# A nanobody interface with a fabid magnesium transporter

## The starting complex

The starting design was a nanobody modelled against a magnesium transporter from fabids, possibly a single domain of it. No binder described here was made or assayed, and all structures and binding effects were computed.

Target sequence: MRVRPYDASPNQVQLASTGPRKKDTGIRAWMLINKKGEAQVVEAGKHAIMRRTGLVARDLRVLDPLLSYPSTILGRERAIVINLEHIKAIITANEVLLLNSRDPSVTPFIEELQNRLQRFHRANKAQV

Starting nanobody: EVQLVESGGGLVQAGGSLRLSCVASGIDIKGLLLAWYRQPPGNERDWVATIFSSNPNYADSVKGRFTVSRDNAKNTLYLQMNSLEPEDTATYYCWDEFDQIWGQGTLVTVSS

Modelled complex:
């Protein structure tokens, strides 16, 4: 997995912009925030998320935009699933994956998360 | 239609400063993950800086000299470039990560 979007170079983007997209493939755009607090967008479907997080399909139904699941937090072996009124996320040891990152109501949460991760990263680097 | 249009490039002497603008249309930049990239002549496109809301990150080669910022009211992303070096010569592009859209680019030439 790359931190930067090397796959979306200007030449490749120009070629891709001419083709139709498959919107019904179940692929969603996730904001990935790494341990350094750096953000990027990853497009991934259900099975890719399952492999990445160790979650099963039933766990991901909690975040399904077509279902109206109650607010809940699920703890699993390798991941925590957060489904709150405005925050839909998966947290692992290495990263945070966010849905709804484009919703302005989520922006303060993302800002605070990035700030805390950056402070934590700087503290660990200084110990070395 | 979502479009990103860069401007502000030009010829500047080493040690000088320049501010690039990227005006977005067809989309509200609030909540977007936006970035600047640059492509030196004959070379690959390199990451320069990324910003989400008010939280920027920079490539090591520009840290301390460049500042990325945004003005949501003007729907515009900025790159303030100070202490410019000839190695900063490149076409500069803005990038919208969510929509995967590049601007057309603006050329910056830094002379000795």
């Amino acid at each position: 997995m790359r931190v930067r979007p090397y796959d979306a170079s200007p030449n490749q983007v120009q070629l891709a912009s001419t083709g139709p997209r498959k919107k019904d493939t179940g692929i969603r755009a996730w904001m990935l925030i790494n341990k350094k607090g750096e953000a990027q967008v990853v497009e991934a479907g259900k099975h890719a998320i399952m492999r990445r997080t160790g979650l099963v399909a039933r766990d991901l139904r909690v975040l399904d935009p077509l279902l109206s699941y109650p607010s809940t937090i699920l703890g699993r072996e390798r991941a925590i699933v957060i489904n709150l009124e405005h925050i839909k996320a998966i947290i692992t040891a290495n990263e945070v994956l966010l849905l709804n990152s484009r919703d302005p109501s989520v922006t303060p949460f993302i800002e605070e998360l990035q700030n805390r991760l950056q402070r934590f990263h700087r503290a660990n680097k200084a110990q070395v | 239609e979502v479009q990103l249009v860069e401007s502000g490039g030009g010829l500047v002497q080493a040690g000088g400063s320049l501010r690039l603008s990227c005006v977005a249309s067809g989309i509200d930049i609030k909540g977007l993950l936006l970035a600047w990239y640059r492509q030196p002549p004959g070379n690959e496109r390199d990451w320069v800086a990324t910003i989400f809301s008010s939280n920027p990150n920079y490539a090591d080669s520009v840290k301390g000299r460049f500042t990325v910022s945004r003005d949501n009211a003007k729907n515009t992303l900025y790159l303030q470039m100070n202490s410019l070096e000839p190695e900063d010569t490149a076409t500069y592009y803005c990038w919208d990560e969510f929509d995967q859209i590049w601007g057309q680019g603006t050329l910056v030439t830094v002379s000795s």

Residues were numbered sequentially along each chain, without an antibody scheme, and belong to the binder unless assigned to the target.

CDR2 lay along a target helix. Phe52 rested against target Met31, Thr107 and Ile110, Ser53 hydrogen-bonded to target Glu111, and Asn55 reached further along the helix. Leu33 of CDR1, together with Glu97 and Phe98 of CDR3, covered the neighbouring target strands, while Asp99 paired with target Arg102. Framework residues Tyr37, Trp47 and Trp102 met the target's N-terminal stretch. Each round mutated the running best, initially this design, and was compared with it.

## CDR3 and CDR1 around target Arg102

Round 1 introduced p.Phe98Tyr + p.Asp99His. Phe98 had lain against target Met31, Val41 and Arg102, and Asp99 had formed a salt bridge with that arginine. Predicted association was strongly disfavored relative to the running best, and no reliable pose emerged. Adding a hydroxyl at a largely nonpolar contact and removing the charge pair could each have contributed.

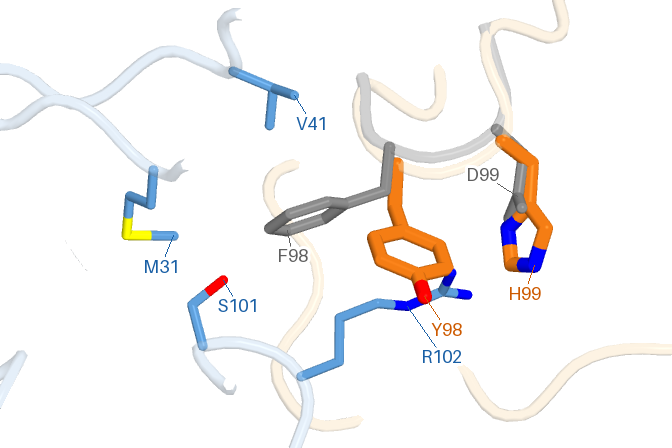
Overlay of p.Phe98Tyr + p.Asp99His on the earlier pose near target Met31, Val41 and Arg102, with old side chains gray, new ones orange and target residues blue. These views use one predicted model apiece and draw its polar contacts as dashes; the description keeps to bonds found in a majority of the models.

In round 2, p.Leu32Asn replaced a CDR1 leucine that only grazed target Arg102. This binder was predicted to grip the target far worse and could not be placed with confidence. So slight a contact did not explain the loss; the leucine may have supported the loop's shape.

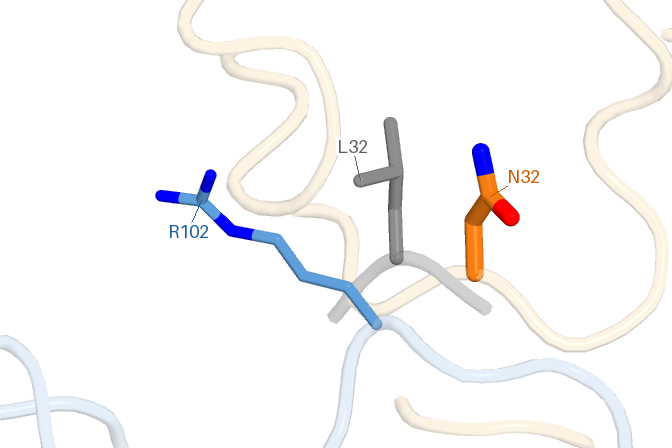
The p.Leu32Asn site beside target Arg102.

Round 3 considered p.Gly31Glu, at a CDR1 position in marginal contact with target Ser101, Arg102 and Thr107. The mutation greatly worsened predicted binding and left the pose uncertain. Although glutamate might have paired with the arginine, the site may have needed glycine's small size or backbone freedom.

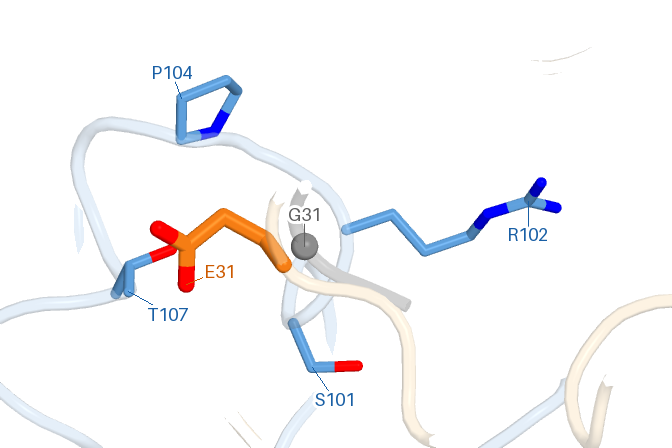
Overlay of p.Gly31Glu near target Ser101, Arg102 and Thr107.

## The CDR2 face and the flank of CDR3

Round 4 combined p.Asn55His + p.Asn57His. Asn55 had touched target Gln114 and hydrogen-bonded to target Asn115 and Gln118, while Asn57 had contacted target Glu38. The computed verdict was a plain loss, without a dependable pose. Two rigid imidazole rings may have fitted poorly here, though their effects were not separated.

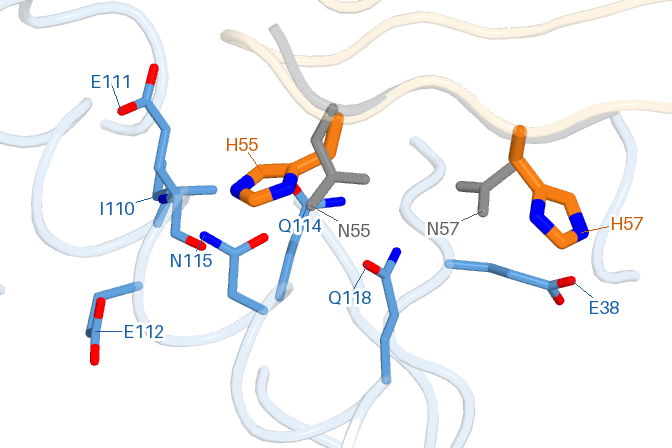
Overlay of p.Asn55His + p.Asn57His near target Glu38, Gln114, Asn115 and Gln118.

Round 5 made p.Gln100Lys in CDR3, where the glutamine had brushed target Val13. Once it was made, the predicted interaction was strengthened, and the variant became the running best. The pose shifted, Lys100 came lightly against target Val41 and Glu43, and Trp95 lost its contact with target Pro5. A positive charge near the glutamate plausibly helped, although no salt bridge was seen in this model.

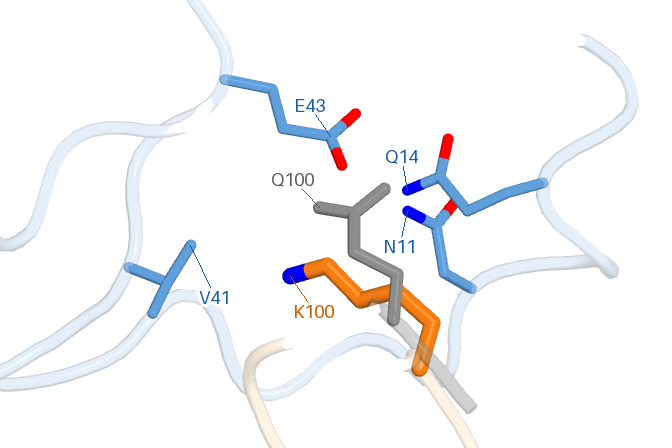
The p.Gln100Lys site with target Val41 and Glu43.

Round 6 paired p.Phe52Arg + p.Ser54Glu. Phe52 had sat against target Met31, Thr107 and Ile110, and Ser54 had only skirted target Glu111. The variant was annotated as sharply lowering predicted affinity, and its placement was unresolved. Arginine probably suited the nonpolar patch poorly, and the new glutamate may have been repelled by target Glu111.

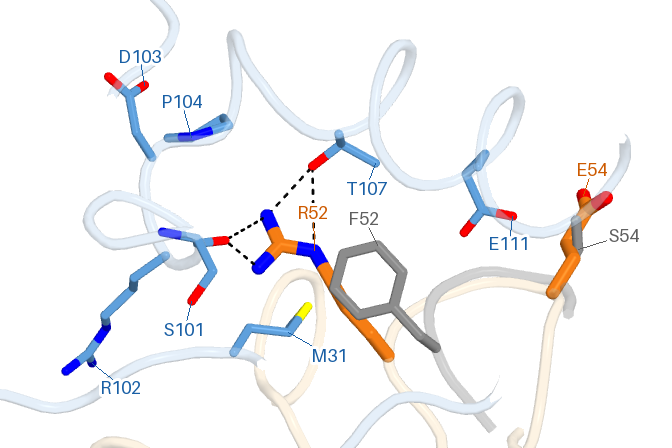
The p.Phe52Arg + p.Ser54Glu sites with target Met31, Thr107 and Glu111.

Round 7 used p.Phe52Arg + p.Glu97Asp, again replacing the ring on that patch. Glu97 had touched target Val41 and hydrogen-bonded to its backbone. For this binder, modelled association was heavily disfavored, with no credible pose. The recurrence of Arg52 cast suspicion on it, but the shorter aspartate might also have fallen short of the backbone.

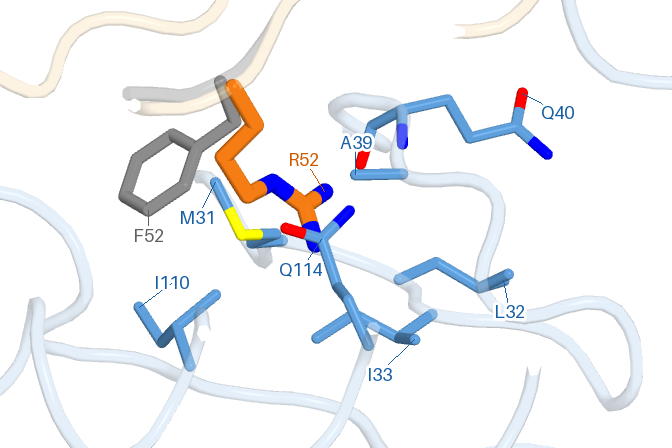
Overlay of p.Phe52Arg near target Met31, Ala39 and Ile110.

## The loops over the target strands

In round 8, p.Thr50Lys + p.Phe98Leu altered a CDR2 threonine that just reached target Ala39 and the ring lying on target Met31, Val41 and Arg102. The binder was expected to grip much less well, and no pose was established. Leucine stayed hydrophobic but lacked the flat aromatic face, and lysine may have crowded the strand; either could have been responsible.

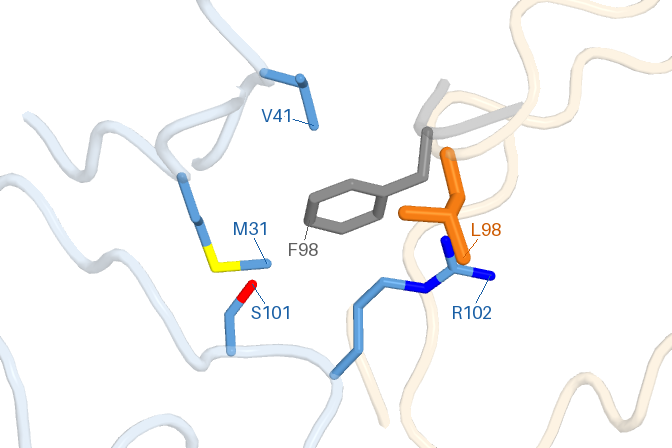
Overlay of p.Phe98Leu near target Met31, Val41 and Arg102.

Round 9 examined p.Leu33Lys + p.Thr50Ile. Leu33 had rested on target Ala39 and Gln40, with Thr50 at the edge of the same alanine. The pair severely worsened computed binding and gave no trustworthy placement. Burying a charge against the strand was a likely cost, although a contribution from the larger Ile50 could not be excluded.

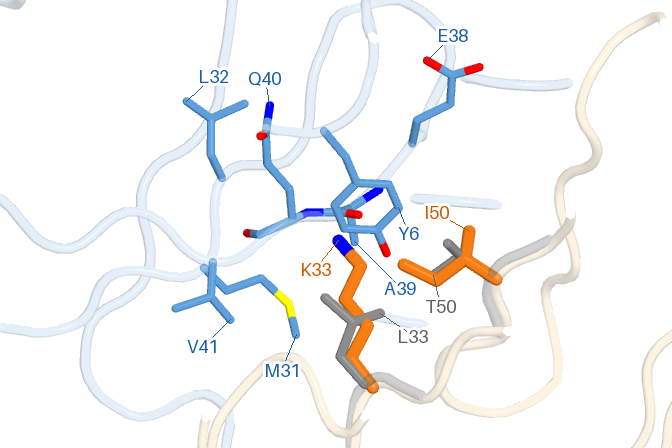
Overlay of p.Leu33Lys + p.Thr50Ile near target Ala39 and Gln40.

Round 10 introduced p.Pro56Leu + p.Asn57Ala in CDR2. Pro56 had made faint contact with target Gln118, and Asn57 had lain against target Glu38. The predicted verdict was a large loss, with the binding mode undetermined. Removing proline may have loosened the loop, while alanine offered no polar group to these polar neighbours.

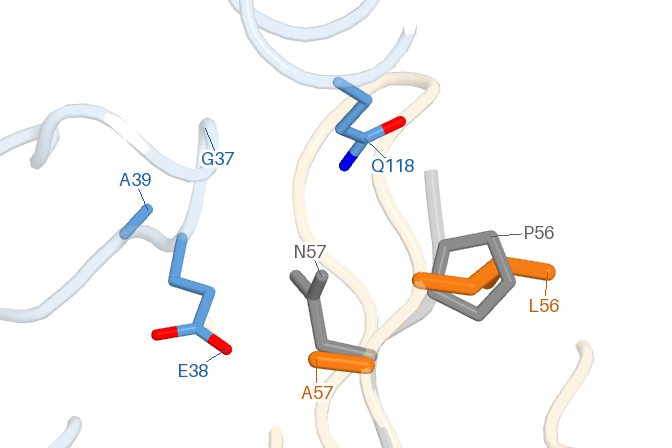
Overlay of p.Pro56Leu + p.Asn57Ala near target Glu38 and Gln118.

Round 11 made p.Glu97Gln, at the residue that touched target Val41 and bonded to its backbone. The modelled interaction was preserved at about the level of the running best, and the mutation was not retained at this stage. Gln97 kept both contacts, suggesting that reach and hydrogen bonding mattered more than charge. Elsewhere, Leu33 gained contact with target Met31, Phe98 reached target Ala29, and Lys100 formed a salt bridge with target Glu43, all without a clear net benefit.

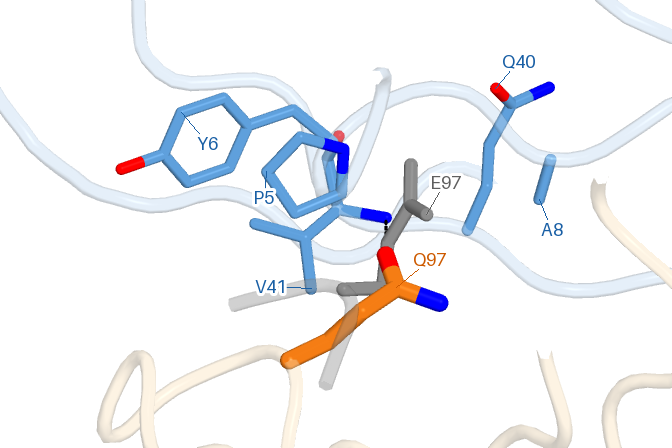
The p.Glu97Gln site with target Gln40 and Val41.

Round 12 combined p.Leu33Gly + p.Ser54Asn, changing the leucine on target Ala39 and Gln40 and the serine bordering target Glu111. The variant was classed as markedly affinity-lowering in the prediction and lacked a settled pose. Glycine presumably left a gap over the strand, but the effect of Asn54 was not isolated.

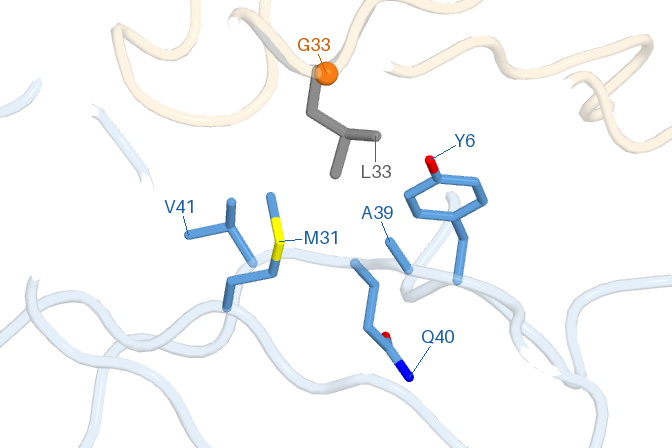
Overlay of p.Leu33Gly near target Ala39, Gln40 and Val41.

Round 13 paired p.Asn57Arg + p.Phe98Leu. Asn57 had adjoined target Glu38, and Phe98 had covered target Met31, Val41 and Arg102. Computed association was far less favorable than for the running best, and the binder could not be reliably positioned. Any attraction between Arg57 and the glutamate was apparently outweighed, perhaps by arginine's bulk or by the missing aromatic ring, as in round 8.

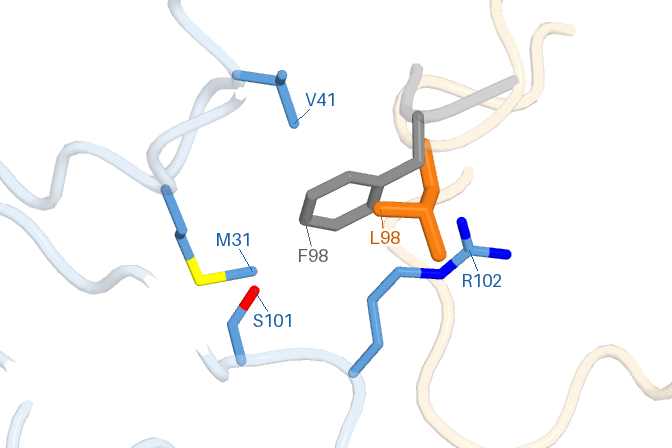
Overlay of p.Phe98Leu beside target Met31, Val41, Ser101 and Arg102.

In round 14, p.Leu33His alone replaced the side chain on target Ala39 and Gln40. This binder was modelled to grip far worse, with no convincing pose. The single mutation showed that position 33 was sensitive in itself. Together with the lysine and glycine variants, it suggested a need for aliphatic bulk against the strand.

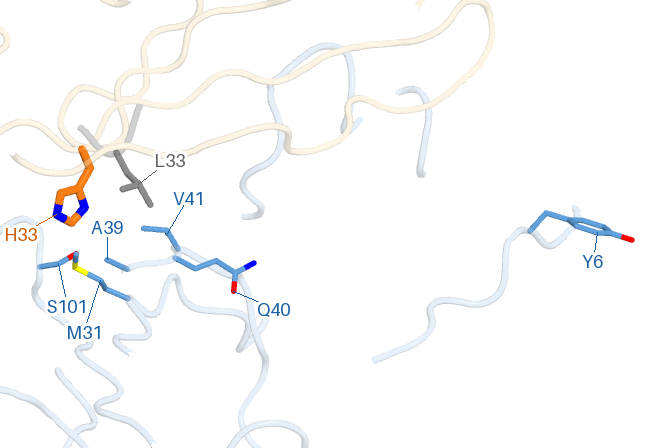
The p.Leu33His site with target Met31, Ala39 and Gln40.

## The helix contacts of CDR2 and their CDR3 partners

Round 15 considered p.Asn55Ile + p.Glu97Gln. Asn55 had contacted target Gln114, with hydrogen bonds to target Asn115 and Gln118, and Glu97 had bonded to the backbone of target Val41. The pair improved predicted binding and became the running best. Ile55 gave up the hydrogen bonds and lay against target Glu111 and Gln114, while the Pro56 backbone now bonded to target Gln118. Gln97 kept its contacts, and Lys100 paired with target Glu43. Because p.Glu97Gln alone had been neutral, the gain probably came from isoleucine, which could cover the aliphatic stems of the polar helix residues.

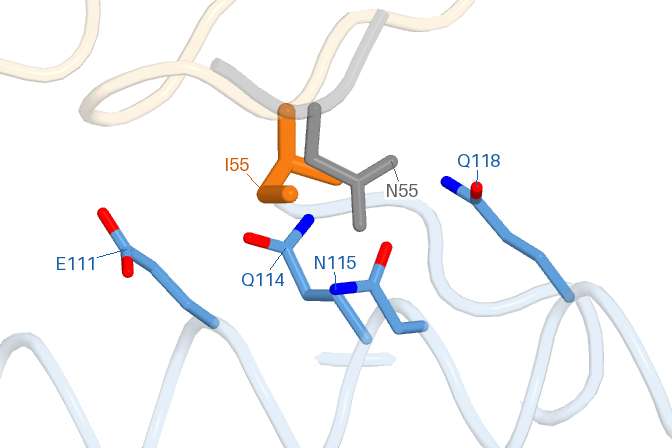
The p.Asn55Ile site with target Glu111, Gln114, Asn115 and Gln118.

Round 16 introduced p.Asn57Ser + p.Lys100Gln. Asn57 had touched target Glu38, and Lys100 had contacted target Val13 and formed the salt bridge with target Glu43. The computed verdict was a heavy loss, and the pose was no longer well defined. Removing the charge that had helped in round 5 was a plausible cause, though this round could not separate it from the serine.

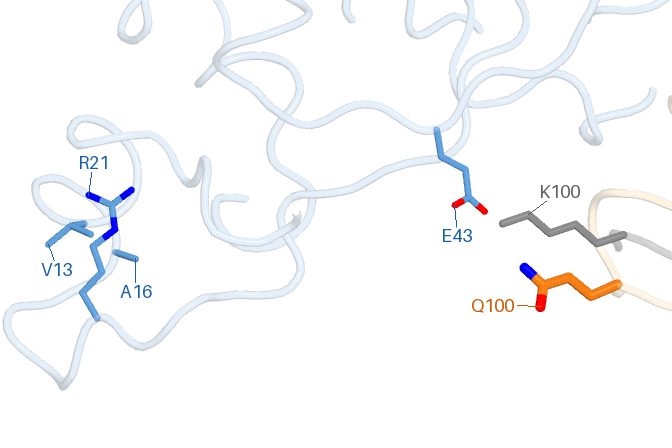
The p.Lys100Gln site with target Val13 and Glu43.

Round 17 made p.Pro56Asn + p.Phe98Asp. The proline backbone had bonded to target Gln118, and Phe98 had spanned target Ala29, Met31, Val41 and Arg102. With both mutations in place, the predicted interaction was badly undermined, and no firm pose was obtained. Aspartate was probably a poor match for the mostly hydrophobic patch despite the nearby arginine, and CDR2 may also have lost rigidity.

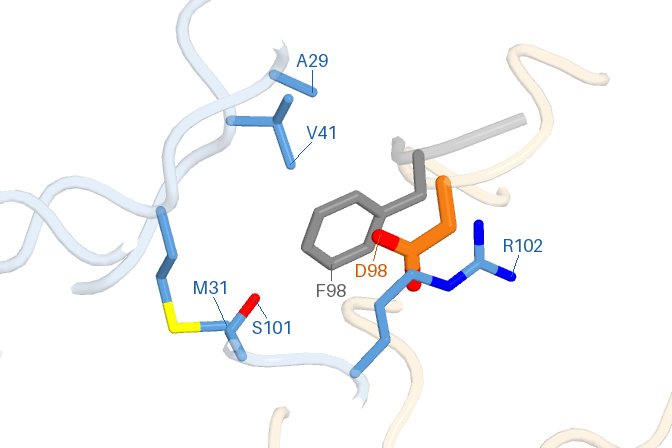
Overlay of p.Phe98Asp near target Ala29, Met31, Val41 and Arg102.

Round 18 combined p.Ser54Arg + p.Asn57Ser. Ser54 had scarcely reached target Glu111, and Asn57 had lain against target Glu38. The variant was annotated as enhancing predicted affinity and became the running best. In a shifted pose, Arg54 lay along target Glu111 and formed a salt bridge with it. Ser57 kept the contact with target Glu38 and added a hydrogen bond to target Gln118. Either mutation could have supplied the gain, and the tolerance of serine here pointed to the lost lysine as the likelier problem in round 16.

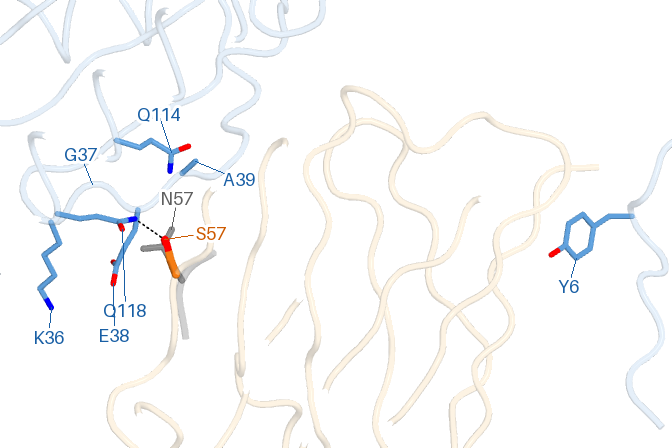
The p.Asn57Ser site with target Glu38, Gln114 and Gln118.

## The assembled interface

The best design overall carried p.Ser54Arg + p.Asn55Ile + p.Asn57Ser + p.Glu97Gln + p.Gln100Lys. It was predicted to bind far better than the starting design, with moderate confidence in the interface.

Final nanobody: EVQLVESGGGLVQAGGSLRLSCVASGIDIKGLLLAWYRQPPGNERDWVATIFSRIPSYADSVKGRFTVSRDNAKNTLYLQMNSLEPEDTATYYCWDQFDKIWGQGTLVTVSS

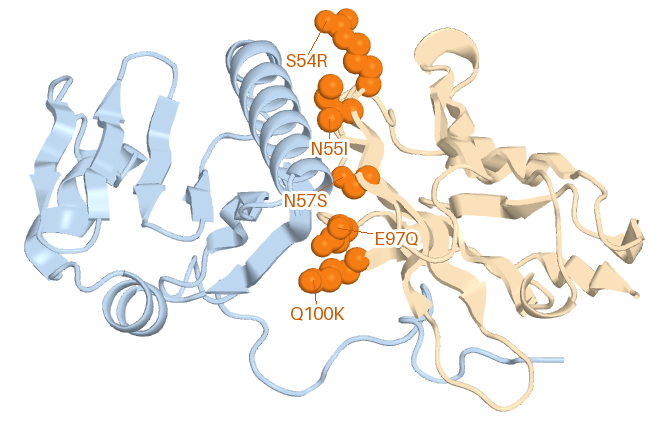
The final complex, with the target pale blue, the binder pale orange and side chains differing from the start as orange spheres.

The predictions favored a hydrophobic centre, with aliphatic Leu33 on target Ala39 and Gln40 and aromatic Phe52 and Phe98 on either side of target Met31. Along the helix, they favored Ser53 and a positive residue at 54 facing target Glu111, a branched hydrophobe at 55, and Pro56 with a small polar residue at 57 bonding to target Gln118. In CDR3, either glutamate or glutamine at 97 reached the backbone of target Val41, and acidic Asp99 matched target Arg102. Lysine was preferred at 100, although its salt bridge was not among the final model's contacts.

The predictions argued against charged or smaller residues in the hydrophobic centre, and against variants that replaced Pro56 or placed an acid beside target Glu111, though most of this evidence came from paired mutations. Gly31 and Leu32 appeared best left intact despite their slight contacts. One possible liability remained untested: binder Lys63 lay close to the like charge of target Lys125.